Interviewer: How does a nanobody grip a mostly helical surface where greasy and aromatic side chains lie among charged ones? That is the problem posed by this site on a lysozyme inhibitor LprI family protein from Priestia megaterium.

The target sequence is: MDTQTKASEVQPVNDQIDGDRRQASGANYQMWDKVLNDIYGELKNQLPASEMNDLKIKQRQWIKDRDAASQKELKEAGGGTLAYAEEARILHEMTRERCYELVTYYMK

The starting nanobody is: DVQLQESGGGLVQAGGSLRLSCAASGSTLRGAVAGWWRQAPGKEREFVARIYNEVDIALADSVKGRFTISIDSAENTLALQMNRLKPEDTAVYYCFALINGLYWGQGTQVTVSS

Designer: It has to cover the nonpolar patches without stranding charges away from water. Initially, binder L98 in CDR3 lies against target W32, C99, Y100 and V103, while binder W37, F47 and F96 gather around target M107. All structures and binding outcomes here are computed, not measured. Each round modifies the parent, the best design so far.

Interviewer: What comes of I to V at position 99 and L to E at 102?

Designer: The pair is expected to hurt badly. In the parent, the backbone of binder I99 hydrogen-bonds to target Y100, and binder L102 rests on target V35. The variant cannot be placed reliably. Valine retains the backbone groups, so a charge beside a nonpolar patch is the likelier culprit.

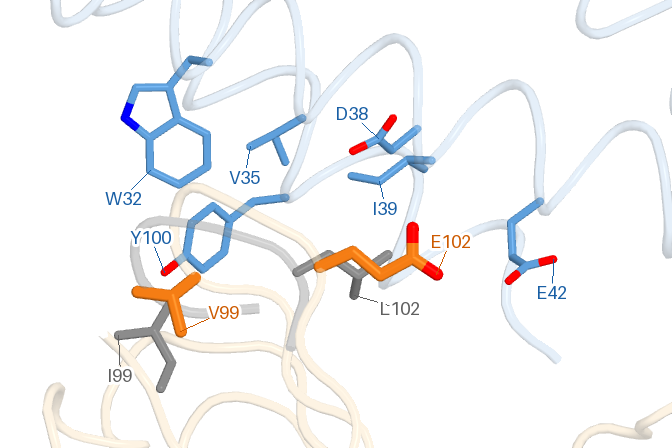
L to E at 102 and I to V at 99, overlaid on the parent's pose, with old side chains gray, new ones orange and target residues, including V35 and Y100, blue. In every panel, a dashed line is a polar contact in that particular model; a bond that most other predictions lack is treated as absent in the text.

Interviewer: And G to N at 31, A to S at 32, Y to D at 52 and N to D at 100?

Designer: That is inferior by the score, with no dependable pose. Three of the original residues only graze the target, but Y52 in binder CDR2 covers target Y100 and T104. Aspartate may suit that surface poorly, though four swaps cloud the cause.

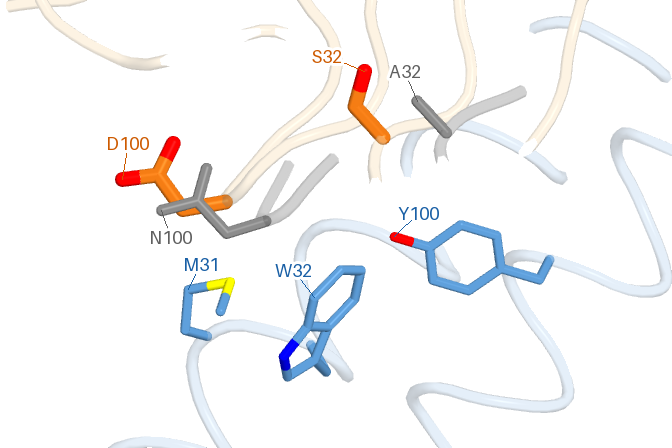
N to D at 100 and A to S at 32, near target M31, W32 and Y100.

Interviewer: What about V to A at 33 with N to D at 100?

Designer: This is expected to help and becomes the parent. In CDR1, alanine keeps valine's contact with target Y100 but loses target V103, while the aspartate only brushes target W32. Those contacts do not explain the gain.

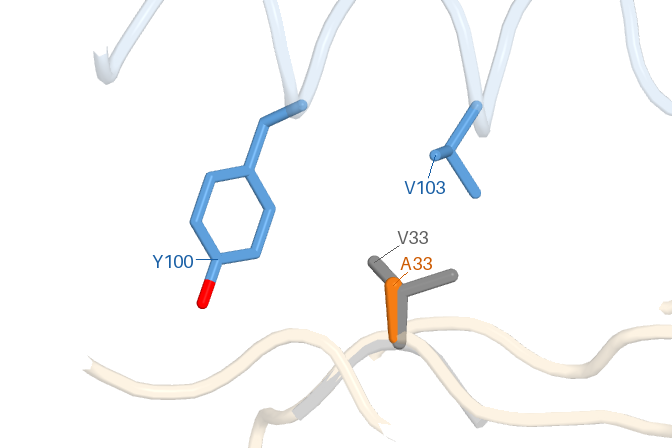
V to A at 33 beside target Y100 and V103, with the old binder overlaid on the new pose.

Interviewer: Y to V at 52 with L to H at 102?

Designer: By the score, it is far inferior. The parent's tyrosine lies on target Y100 and T104, and its leucine meets target V35 while making a backbone hydrogen bond to target T5. The variant's placement is uncertain; histidine may be too polar here.

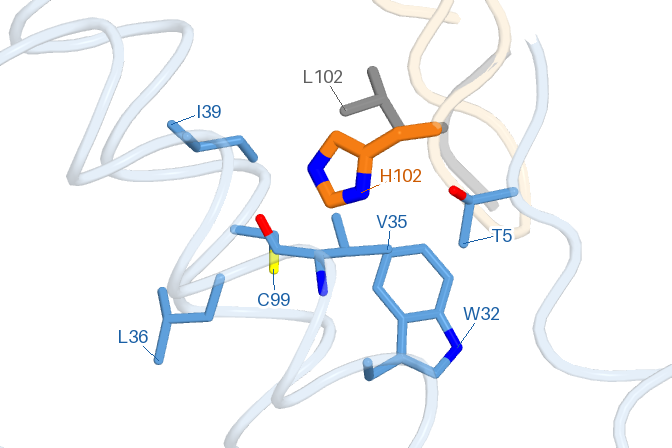
L to H at 102 on the parent's pose, near target T5, V35 and I39.

Interviewer: How do L to K at 98 and G to F at 101 fare?

Designer: They are expected to hurt greatly, and no convincing pose emerges. Lysine would bring a charge into the leucine's nonpolar seat by target W32 and V103, which is probably costly. Phenylalanine also adds bulk where glycine skims target T5 and W32.

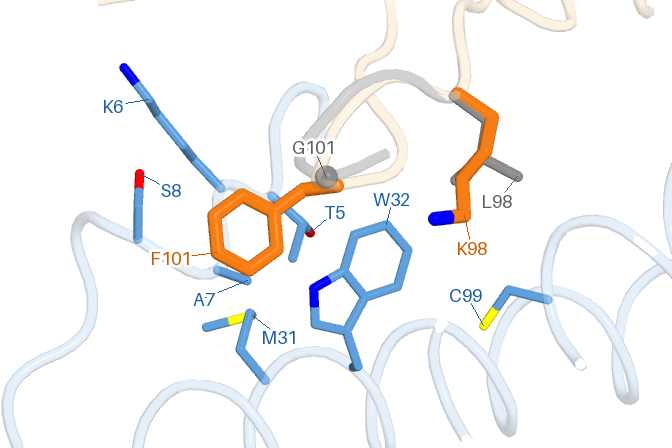
L to K at 98 and G to F at 101 on the parent's pose, near target T5, M31, W32 and C99.

Interviewer: R to Q at 50 with L to V at 102?

Designer: The result is far inferior by the score, without a reliable pose. Binder R50 hydrogen-bonds to the backbone of target T104 and M107, which the shorter glutamine may not reach. Valine may likewise cover target V35 less well than leucine.

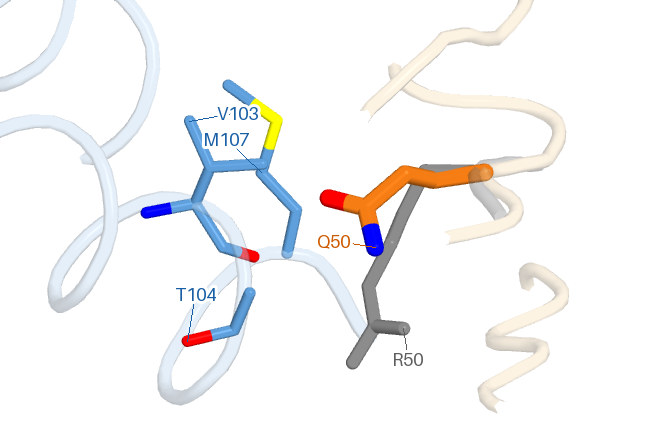
R to Q at 50 on the parent's pose, beside target V103, T104 and M107.

Interviewer: What of R to K at 50 with Y to I at 103?

Designer: These swaps are expected to hurt severely. They replace the arginine that bonds to the target backbone and a CDR3 tyrosine resting on target Q4. With no trustworthy pose, their effects cannot be separated.

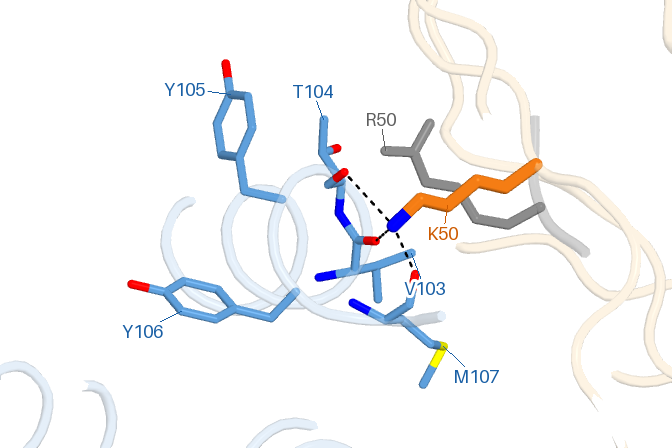
R to K at 50, with target residues V103 through M107.

Interviewer: Y to V at 52 with L to W at 102?

Designer: This is superior by the score, and both swaps carry forward. Tryptophan loses the backbone bond to target T5 but spreads across target V35, I39 and M107. Valine only skims the tyrosine's former site, and binder A33 gains contact with target V103. The earlier histidine variant differs only at 102, so tryptophan accounts for the gap between them, probably through its broad nonpolar face.

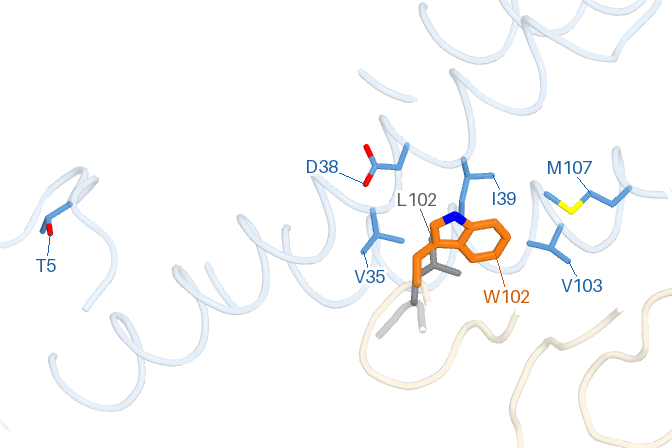
L to W at 102, among target V35, D38, I39 and M107.

Interviewer: What happens with A to I at 33 and D to G at 100?

Designer: That combination is expected to hurt considerably, and its pose is unresolved. Binder A33 sits against target Y100 and V103, while binder D100 grazes target M31 and W32. Isoleucine might crowd this particular arrangement, or glycine might loosen the loop.

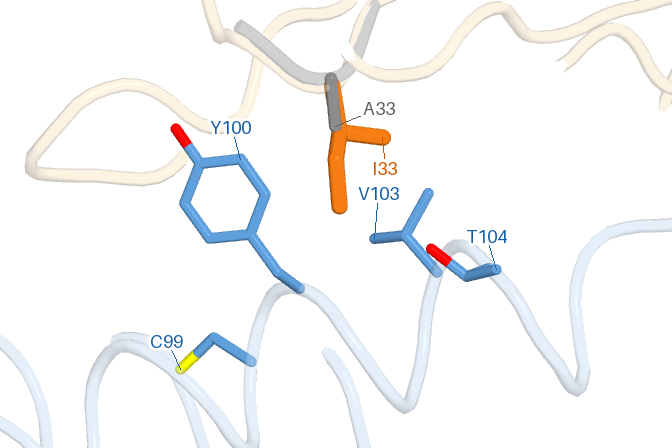
A to I at 33 on the parent's pose, near target Y100 and V103.

Interviewer: F to I at 96 with L to I at 98?

Designer: The score rates it inferior. Binder position 96 loses its hold on target M107. Binder I98 keeps target W32, I39 and Y100, but gives up target C99 and the backbone hydrogen bond to target Y100. Binder A33 and R50 also lose contacts with target V103. Together, these losses seem to outweigh binder W102 reaching target D38.

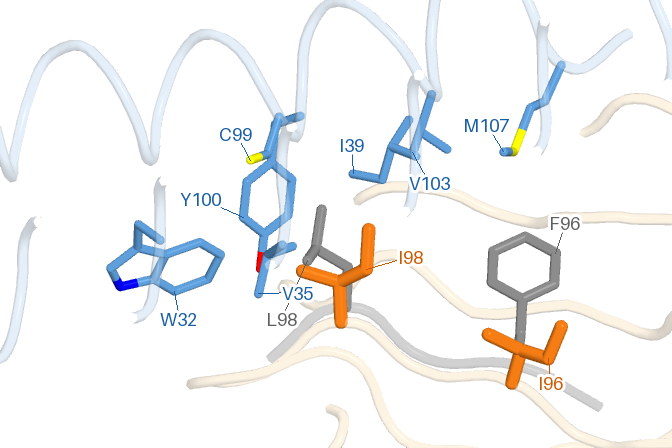
L to I at 98 and F to I at 96, with target W32, I39, Y100 and M107.

Interviewer: And F to Q at 96, again with L to I at 98?

Designer: This one is far inferior by the score. Glutamine makes no lasting contact, and binder I98 holds only target W32 and I39. New contacts with target M31 and E42 do not compensate. Only position 96 differs from the previous round, suggesting that it prefers a nonpolar side chain.

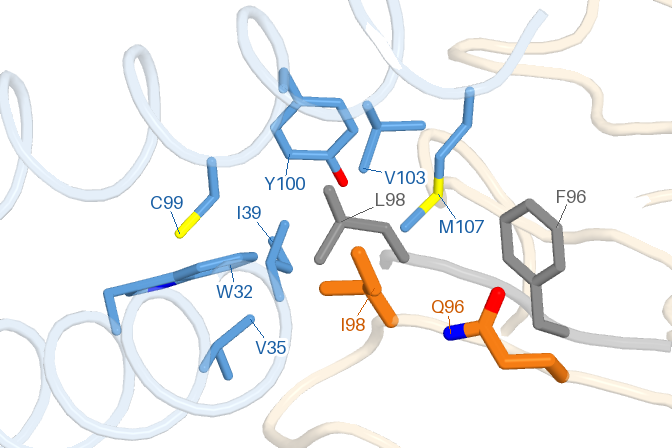
L to I at 98 and F to Q at 96, with target W32, I39 and M107.

Interviewer: F to L at 96 with L to E at 98?

Designer: They are expected to hurt sharply, leaving no credible pose. Glutamate probably pays heavily for shedding water where leucine meets target W32 and I39. Losing the ring against target M107 may add to the cost.

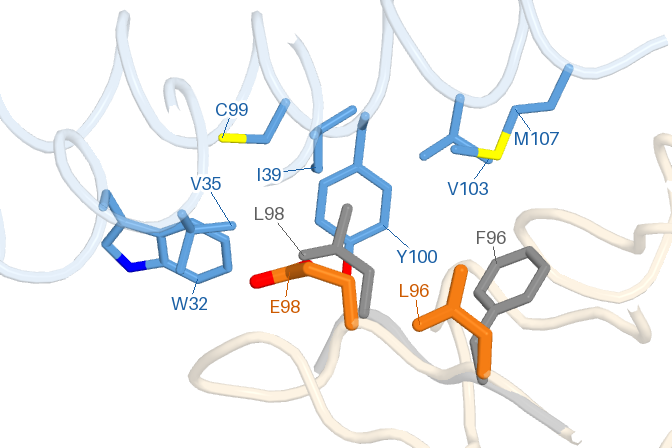
L to E at 98 and F to L at 96 on the parent's pose, near target W32, I39 and M107.

Interviewer: How about A to I at 33, L to I at 98, D to G at 100 and G to L at 101?

Designer: The set is superior by the score and becomes the parent. Binder L101 settles on target M31, which glycine only grazes. Binder I98 trades target C99 and Y100 for V35, keeping W32 and I39. Binder I33 covers target Y100 and V103, and that tyrosine gains a backbone hydrogen bond from binder G31 and contact with binder V52. Some contacts fade, including binder F96 on target M107.

The swaps at 33 and 100 fare badly by themselves, so adding those at 98 and 101 reverses the outcome, perhaps by reseating CDR3.

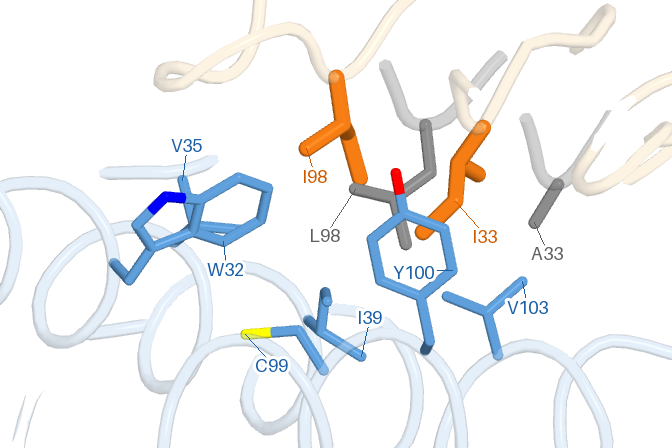
L to I at 98 and A to I at 33, with target W32, V35, I39, Y100 and V103.

Interviewer: R to K at 50 with L to Q at 101?

Designer: This is expected to hurt. Lysine preserves arginine's hydrogen bonds to the backbone of target V103, T104 and M107, but no longer lies against M107. Glutamine only brushes target M31, and binder A58 leaves target K108. Reduced packing is a plausible cause.

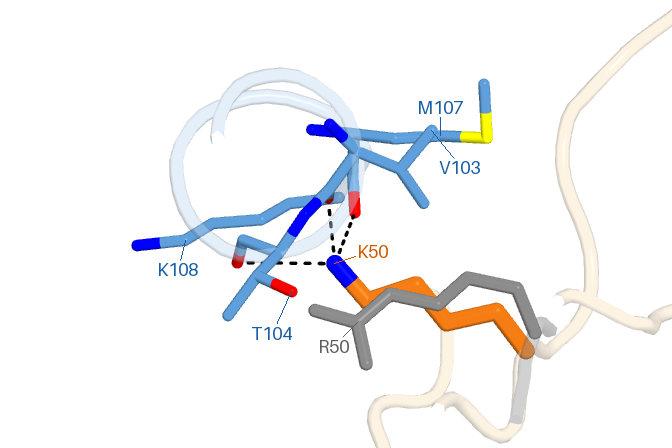
R to K at 50, beside target V103, T104, M107 and K108.

Interviewer: What about I to G at 33 and D to E at 56?

Designer: The variant is far inferior by the score and has no settled pose. Glycine removes the side chain covering target Y100 and V103. That probably matters more than lengthening binder D56, which hardly meets target T104.

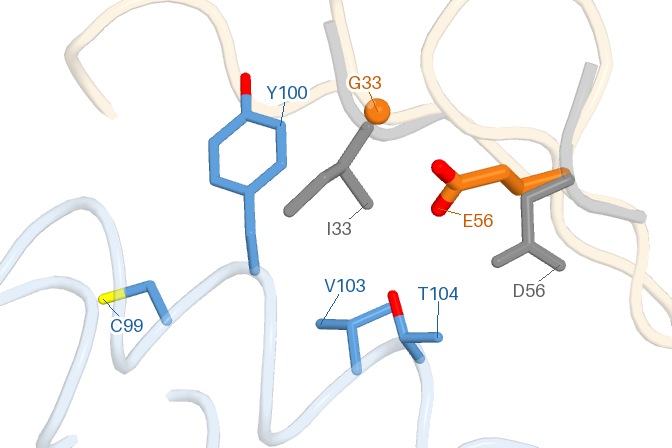
I to G at 33 and D to E at 56 on the parent's pose, near target Y100, V103 and T104.

Interviewer: N to S at 53 with F to Y at 96?

Designer: The pair is expected to hurt a great deal. Serine grazes target Y100 just as asparagine does, but tyrosine loses phenylalanine's light touch on target M107. Binder R50 also lets go of target M107, and binder A58 of target K108. The added hydroxyl may disturb this corner.

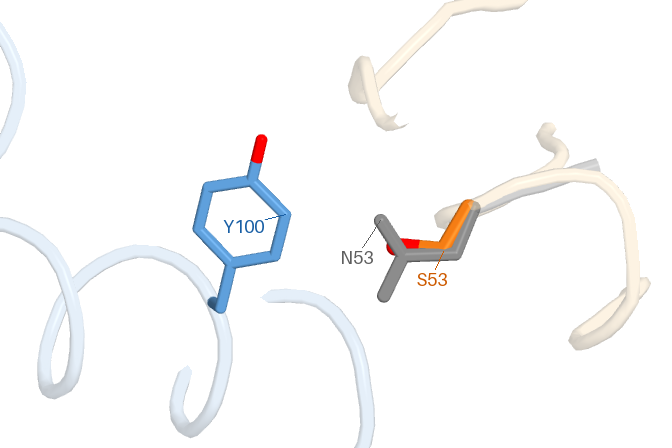
N to S at 53, beside target Y100.

Interviewer: Which design is best overall?

Designer: The one from round thirteen, which is far superior to the start by the score and has a confidently predicted interface. It carries I33, V52, I98, G100, L101 and W102.

Its sequence is: DVQLQESGGGLVQAGGSLRLSCAASGSTLRGAIAGWWRQAPGKEREFVARIVNEVDIALADSVKGRFTISIDSAENTLALQMNRLKPEDTAVYYCFAIIGLWYWGQGTQVTVSS

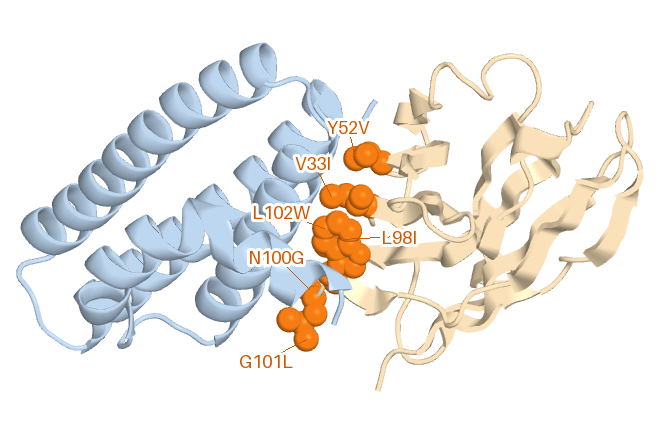
The final complex, with the target pale blue, the binder pale orange and side chains that differ from the start as orange spheres.

Interviewer: So what does this target want from a binder?

Designer: The predictions favor a nonpolar CDR3 face: binder I98 on target W32, V35 and I39, binder L101 on target M31, and a broad W102 ring along target D38, I39 and E42. Binder position 33 needs a nonpolar side chain against target Y100, with the best size apparently depending on CDR3.

They also favor keeping phenylalanine at binder 96 and arginine at binder 50, which bonds to the target backbone. In the binder framework, W37 and F47 flank target M107, and R45 forms a salt bridge with target E42, though no swap tests these.

They disfavor charge at binder 98, polar side chains at 96 or 102, and glycine at 33. These preferences all come from combined swaps, so judge each side chain together with its neighbors.